Biochemist: The target is an SH3b domain-containing protein from Sphingomonadales: MIRWKFLIPLVALCGMSVPAHAGDDDKVPYWASIDTDLANMRVGPGESYRIAWVYRREHLPVKIVRREGPWRLIEDPDGDKGWMRDLLLSRQRSAIVTGDGLIEMHAEGKAGSPVLWRIEPGVVGLLGNCESGWCGFDVEGHKGFVLSERLWGTGEP

The starting minibinder is: MSRKRYYKGLSGGGNVYKINADAIYEAAKEILKKYGIEDEEAIEALAEAMREAISKYLPDKDKFVAKPVEEEE

Backbone model:
Amino acid sequence: MIRWKFLIPLVALCGMSVPAHAGDDDKVPYWASIDTDLANMRVGPGESYRIAWVYRREHLPVKIVRREGPWRLIEDPDGDKGWMRDLLLSRQRSAIVTGDGLIEMHAEGKAGSPVLWRIEPGVVGLLGNCESGWCGFDVEGHKGFVLSERLWGTGEP
Amino acid sequence: MSRKRYYKGLSGGGNVYKINADAIYEAAKEILKKYGIEDEEAIEALAEAMREAISKYLPDKDKFVAKPVEEEE
Repeated sequence: MIRWKFLIPLVALCGMSVPAHAGDDDKVPYWASIDTDLANMRVGPGESYRIAWVYRREHLPVKIVRREGPWRLIEDPDGDKGWMRDLLLSRQRSAIVTGDGLIEMHAEGKAGSPVLWRIEPGVVGLLGNCESGWCGFDVEGHKGFVLSERLWGTGEP
Repeated sequence: MSRKRYYKGLSGGGNVYKINADAIYEAAKEILKKYGIEDEEAIEALAEAMREAISKYLPDKDKFVAKPVEEEE
């Protein structure tokens, strides 16, 4: 009985190494972004698996849908899936402009506010808070608000 | 409102954020087949060289970043 208590503290000590980030790392899916200007996506979770895609856009938004050790199964804006090393990824939220035609970036999160910028589809920016169909969006330090329906990387992953 | 406040994506290919490595592999395979080479190690070596060349010699990442576009005067 007493030796079990001492063994329990030893097991508890091993278990007391609580990860600093017990949240999003333990759950899938979650939003992330590519944290490099050149990233390989492979067909399996290992360096020996063939490369299917090579990514060239830093801060490209991706969904993380599965974990296998240091490998993440990601989904890109086109719905393509594959495996990428965790070191190539960040929790920094981002979004990519979708659909056809220019979008407006407004000074405030409402249609009647001044338009600061017009933005082409395919532009990637850092994602702020989304509220009432408008999201904060940061393109190269130029901040404003855009319609969430024109972004991929918002809402539930 | 100033017309100087427009962001435009990269012309002619502004949405390209990834390179199709499978298509490059198939192209390498087709090229080597013309020379009677079907060895998988040779095909992969050529495909790797092609991926590296595309990554190295294409426009740098600054050309994938949106730029302001002024309206014509």

How does it sit?

Structural biologist: All structures and outcomes here are computed, not measured. The binder's second strand pairs with the target backbone at V54. Binder Y17 lies against target Y55, L60 and I96, while binder K18 meets three aspartates. The binder's helices reach target R50 and R56.

Biochemist: Would K4Q with Y7F count as affinity-maturing?

Structural biologist: No, predicted affinity stays flat. Binder position 4 makes no lasting contact either way. On the first strand, Y7 leans on target R118, whereas F7 reaches the largely hydrophobic patch of W117, I119, V139 and H142. Why that brings no gain is unclear.

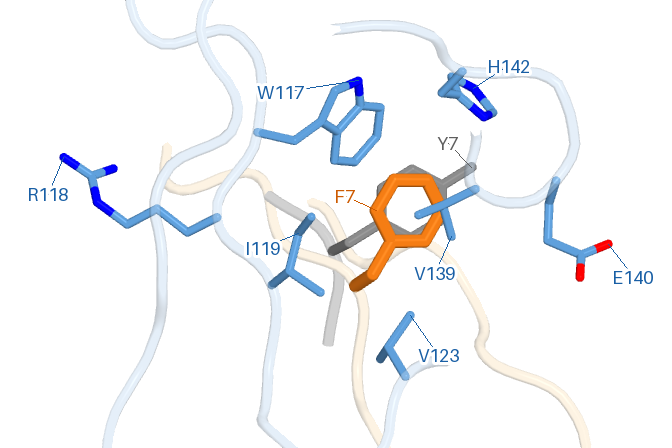
Y7F near target W117, I119 and H142, with the old side chain gray, the new one orange and target residues blue. Dashes in these pictures mark polar contacts in a single prediction; the text goes by what most predictions agree on, which may be fewer bonds.

Biochemist: Is Y17R a substitution I'd regret ordering?

Structural biologist: Not really; modelled binding is about unchanged. This loop residue leaves target Y55, L60 and P77 to lie along R56 and R57. The pose shifts and binder V16 covers the vacated surface, perhaps compensating.

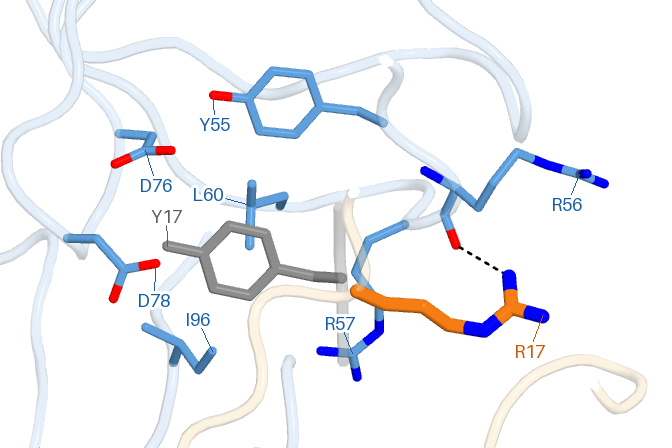
Y17R with target Y55, R56, R57 and L60.

Biochemist: Can M1I with Y7T be regarded as beneficial?

Structural biologist: No, it is predicted to be inconsequential. Position 1 stays off the interface, and T7 loses target R118. In a shifted pose, binder F64 and V65 pick up target V139 and E120.

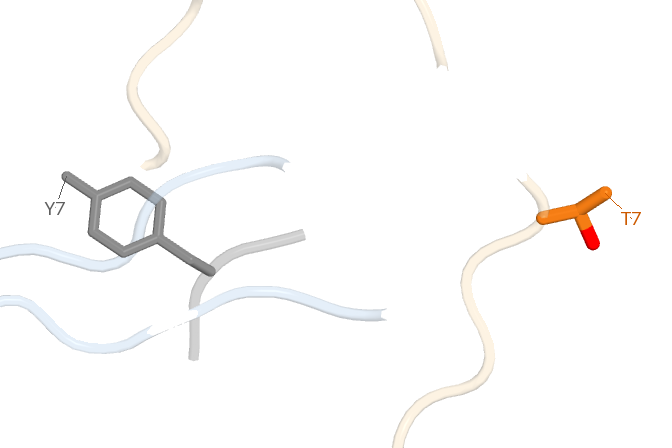
Y7T, with the old binder laid onto the new pose and no target residue close enough to draw.

Biochemist: Is K8L with L10Y harmful or helpful?

Structural biologist: Helpful, the predictions suggest, and this variant becomes the baseline. Both old first-strand residues only graze the target. L8 now sits against target W117, I119, V139 and H142, with backbone hydrogen bonds to R118 and E120. Y10 rests on target R57 and V123 and hydrogen-bonds to the V124 backbone. Burying nonpolar surface plausibly helps, but neither substitution can be credited alone.

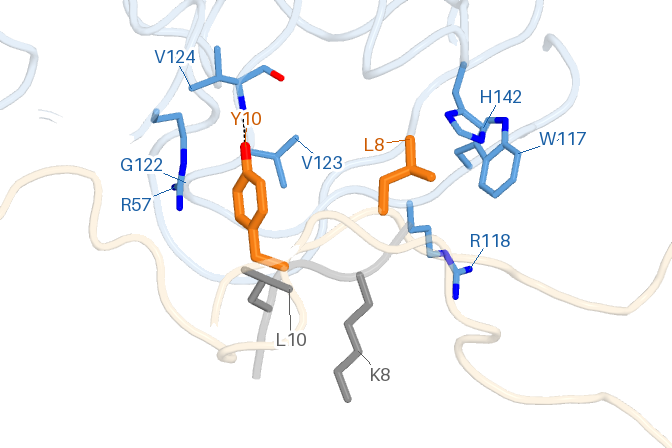
K8L and L10Y with target R57, W117, V123 and H142.

Biochemist: Is K18I a gain-of-affinity substitution?

Structural biologist: No, it sharply reduces predicted affinity. Isoleucine still touches target W53 and Y55 from the second strand, but the salt bridges to D76, D78 and D80 vanish. That acidic cluster appears to need a positive partner.

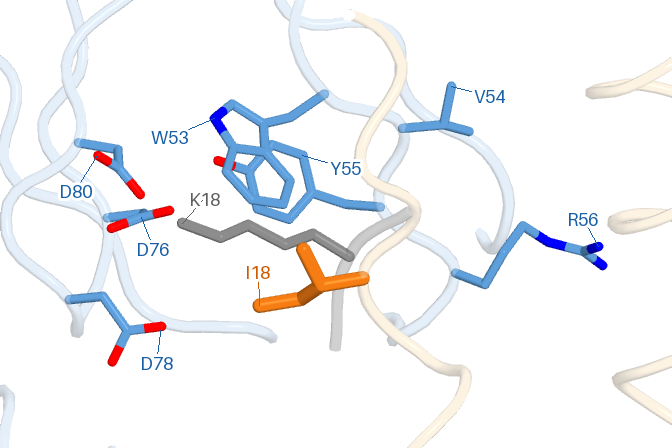
K18I with target W53, Y55, D76, D78 and D80.

Biochemist: Would L8I with S55D mature affinity?

Structural biologist: No, it erodes computed affinity. I8 keeps leucine's contacts. D55, on the second helix, gains a salt bridge to target R56 while binder D62 loses its own. Isoleucine's branching or that exchange could be responsible; the contacts don't settle it.

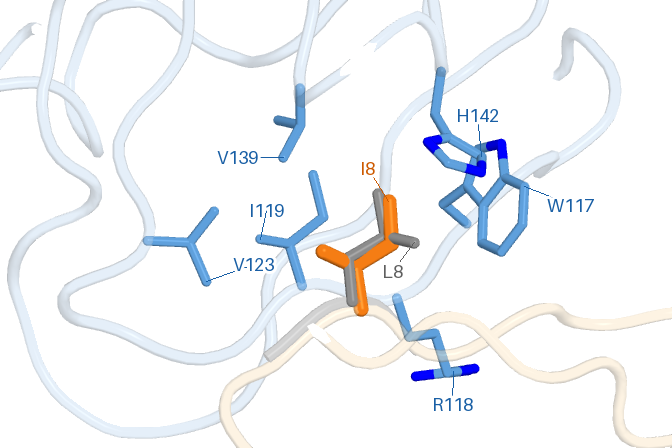
L8I with target W117, I119, V123 and V139.

Biochemist: Would I regret ordering D62E?

Structural biologist: Not really; expected binding holds steady. The longer loop residue gives up salt bridges to target R56 and R57 and only brushes R56, so those bridges seem dispensable here.

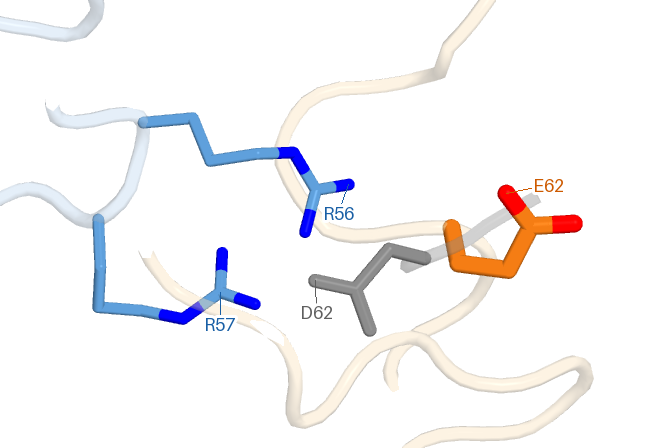
D62E with target R56 and R57.

Biochemist: Does R5K with L8P benefit engagement of the target?

Structural biologist: No, it is predicted to be detrimental. K5 avoids the old arginine's closeness to the like-charged target R118, but P8 loses the hydrophobic patch and both backbone hydrogen bonds, and the pose shifts. Proline has no amide hydrogen for strand pairing, making it the likelier culprit, though it isn't isolated.

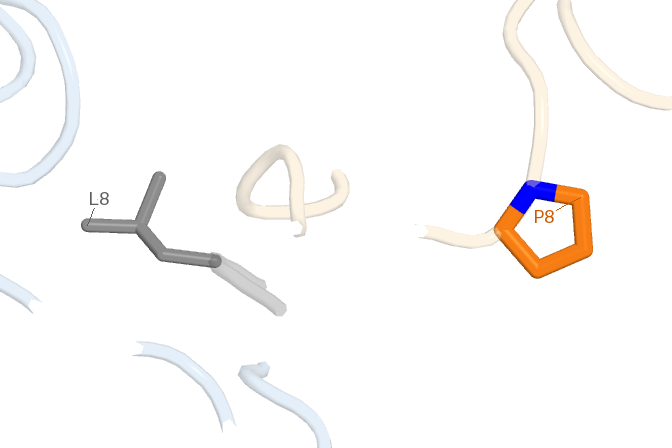
L8P, with the old binder laid onto the new pose and no target residue near enough to show.

Biochemist: Is D22L harmful or helpful?

Structural biologist: Helpful, by the predictions, and it joins the baseline. This first-helix position trades a salt bridge with target R50 for packing against it, keeping its backbone bond to A52. Binder Y25 also settles on R50, and binder N15 gains hydrogen bonds to target R57 and G122. Leucine may suit the nonpolar stretch of arginine's side chain.

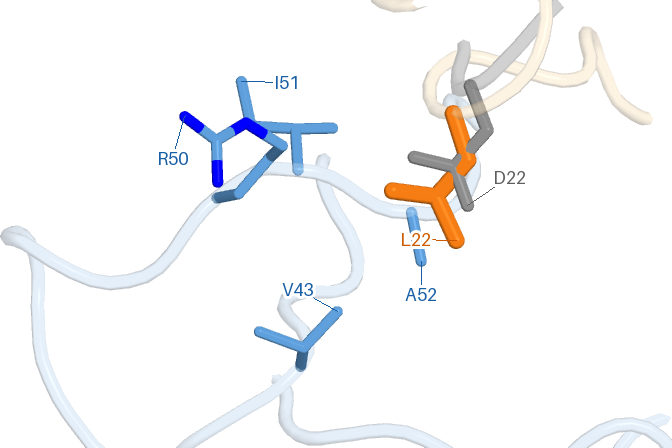
D22L with target R50, I51 and A52.

Biochemist: Does Y6I with I19Y gain affinity?

Structural biologist: No, modelled affinity falls. On the first strand, I6 still touches target W117 but loses a backbone bond to R118. On the second, Y19 adds packing against target V54. Binder N15 also loses its hydrogen bonds. The lost bonds may outweigh the packing, but either substitution could be at fault.

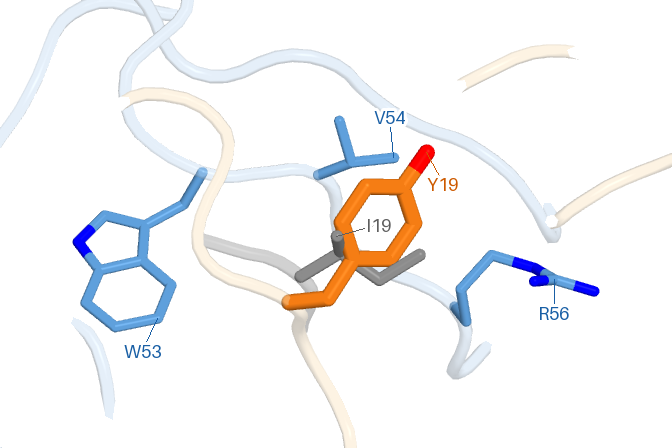
I19Y with target W53, V54 and R56.

Biochemist: Would P59D be considered affinity-maturing?

Structural biologist: Yes, it matures predicted affinity and is carried forward. In the baseline, this second-helix proline has no stable contact. Aspartate forms a salt bridge with target R56, and the backbone of binder L58 bonds to that arginine too. Charge pairing probably contributes.

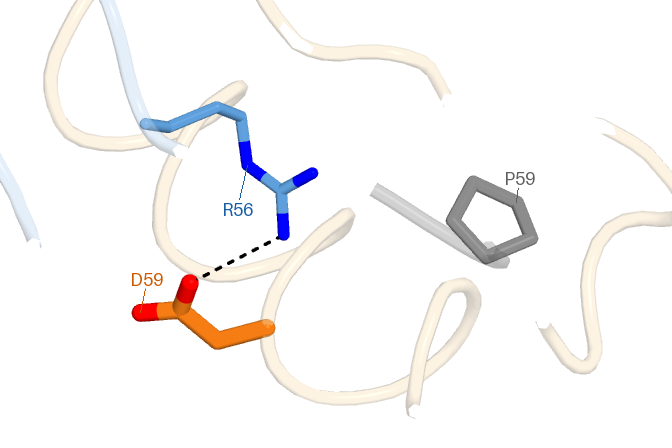
P59D with target R56, the old binder laid onto the new pose.

Biochemist: Is Y17L something I'd regret?

Structural biologist: Not really; computed binding is much the same. Leucine drops the contacts with target Y55, L60, P77, D78 and I96 and leans on R57. Like tyrosine and arginine, it keeps the backbone bond to target R56, which may matter more than the side chain.

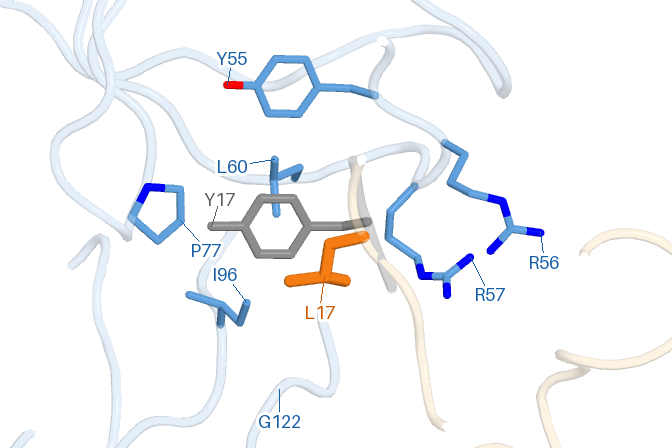
Y17L with target Y55, R56, R57 and L60.

Biochemist: Can N15F be regarded as beneficial?

Structural biologist: No, it is expected to be detrimental. The loop asparagine hydrogen-bonds to target R57 and the G122 backbone. Phenylalanine lies against target R56 and R57 but cannot make those bonds, and binder Y10 loses its bond to target V124. A small polar residue seems to fit better.

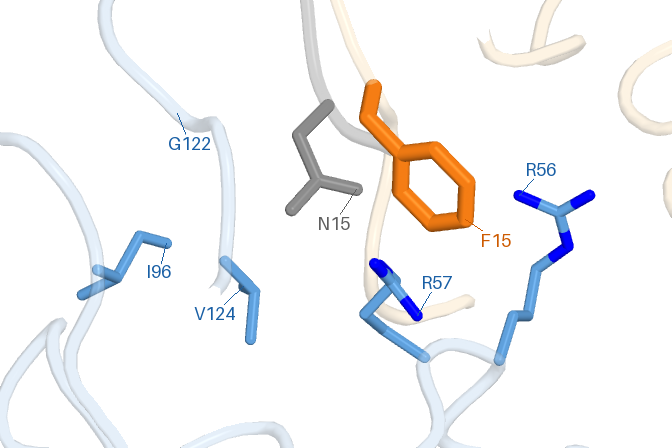
N15F with target R56, R57 and G122.

Biochemist: Is E44N harmful or helpful?

Structural biologist: Neither, according to the predictions. On the second helix, a salt bridge to target R50 becomes a hydrogen bond, so the charge looks optional.

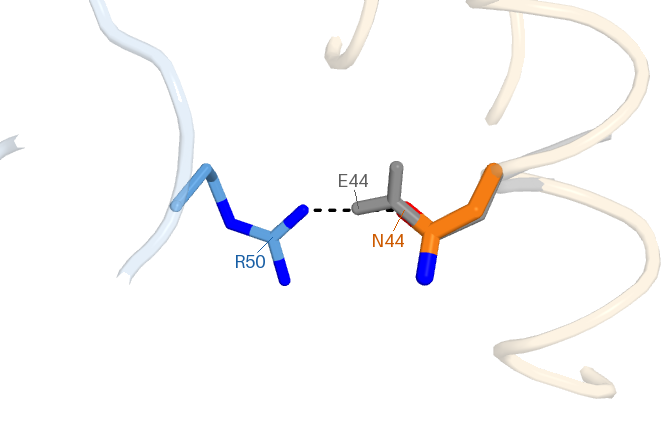
E44N with target R50.

Biochemist: Is L8Q with G9I a gain-of-affinity variant?

Structural biologist: No, predicted affinity drops steeply. Q8 leaves the hydrophobic patch for target L102 and E120. Where glycine made little contact, I9 covers target I119, V123 and V139. Binder Y7 takes over Y6's backbone bond to target R118, suggesting the strand slips out of register. Either substitution could drive that.

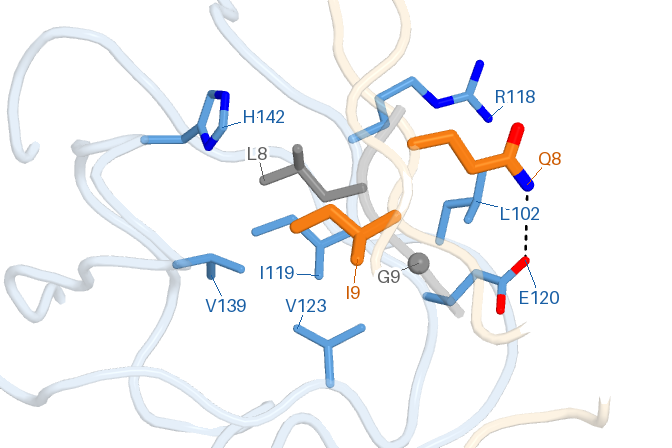
L8Q and G9I with target L102, I119, E120 and V139.

Biochemist: Would Y6F with E44K mature affinity?

Structural biologist: No, modelled affinity stays flat. F6 loses its packing on target W117 but keeps the backbone bond to R118. K44 lets go of target R50, again suggesting that bridge is expendable.

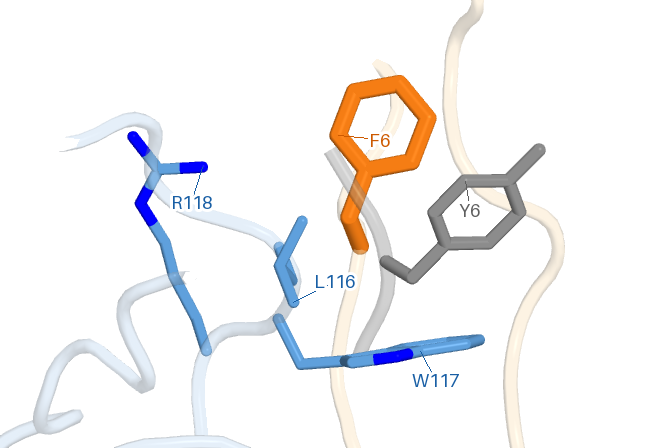
Y6F with target L116, W117 and R118.

Biochemist: Which variant comes out best?

Structural biologist: The baseline carrying K8L, L10Y, D22L and P59D, predicted to bind far better than the start: MSRKRYYLGYSGGGNVYKINALAIYEAAKEILKKYGIEDEEAIEALAEAMREAISKYLDDKDKFVAKPVEEEE

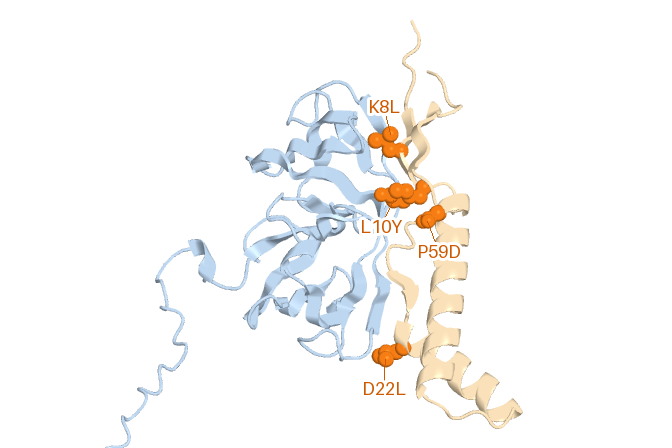
The final complex, target pale blue and binder pale orange, with side chains that differ from the start as orange spheres.

Biochemist: So what does this target want from a binder?

Structural biologist: The predictions favor backbone pairing with target V54 and R118, supported by matched side chains. They favor lysine at binder position 18 for the aspartate cluster, and leucine at 8 on the hydrophobic patch together with tyrosine at 10. The target's arginines suit different partners: nonpolar L22 for R50, acidic D59 for R56 and polar N15 for R57. Binder positions 7, 17, 44 and 62 tolerate the substitutions tried.

They disfavor removing the charge at 18 or putting a bulky nonpolar ring at 15. Less certainly, since those substitutions come in pairs, they also disfavor replacing L8 or disturbing the first strand's backbone pairing.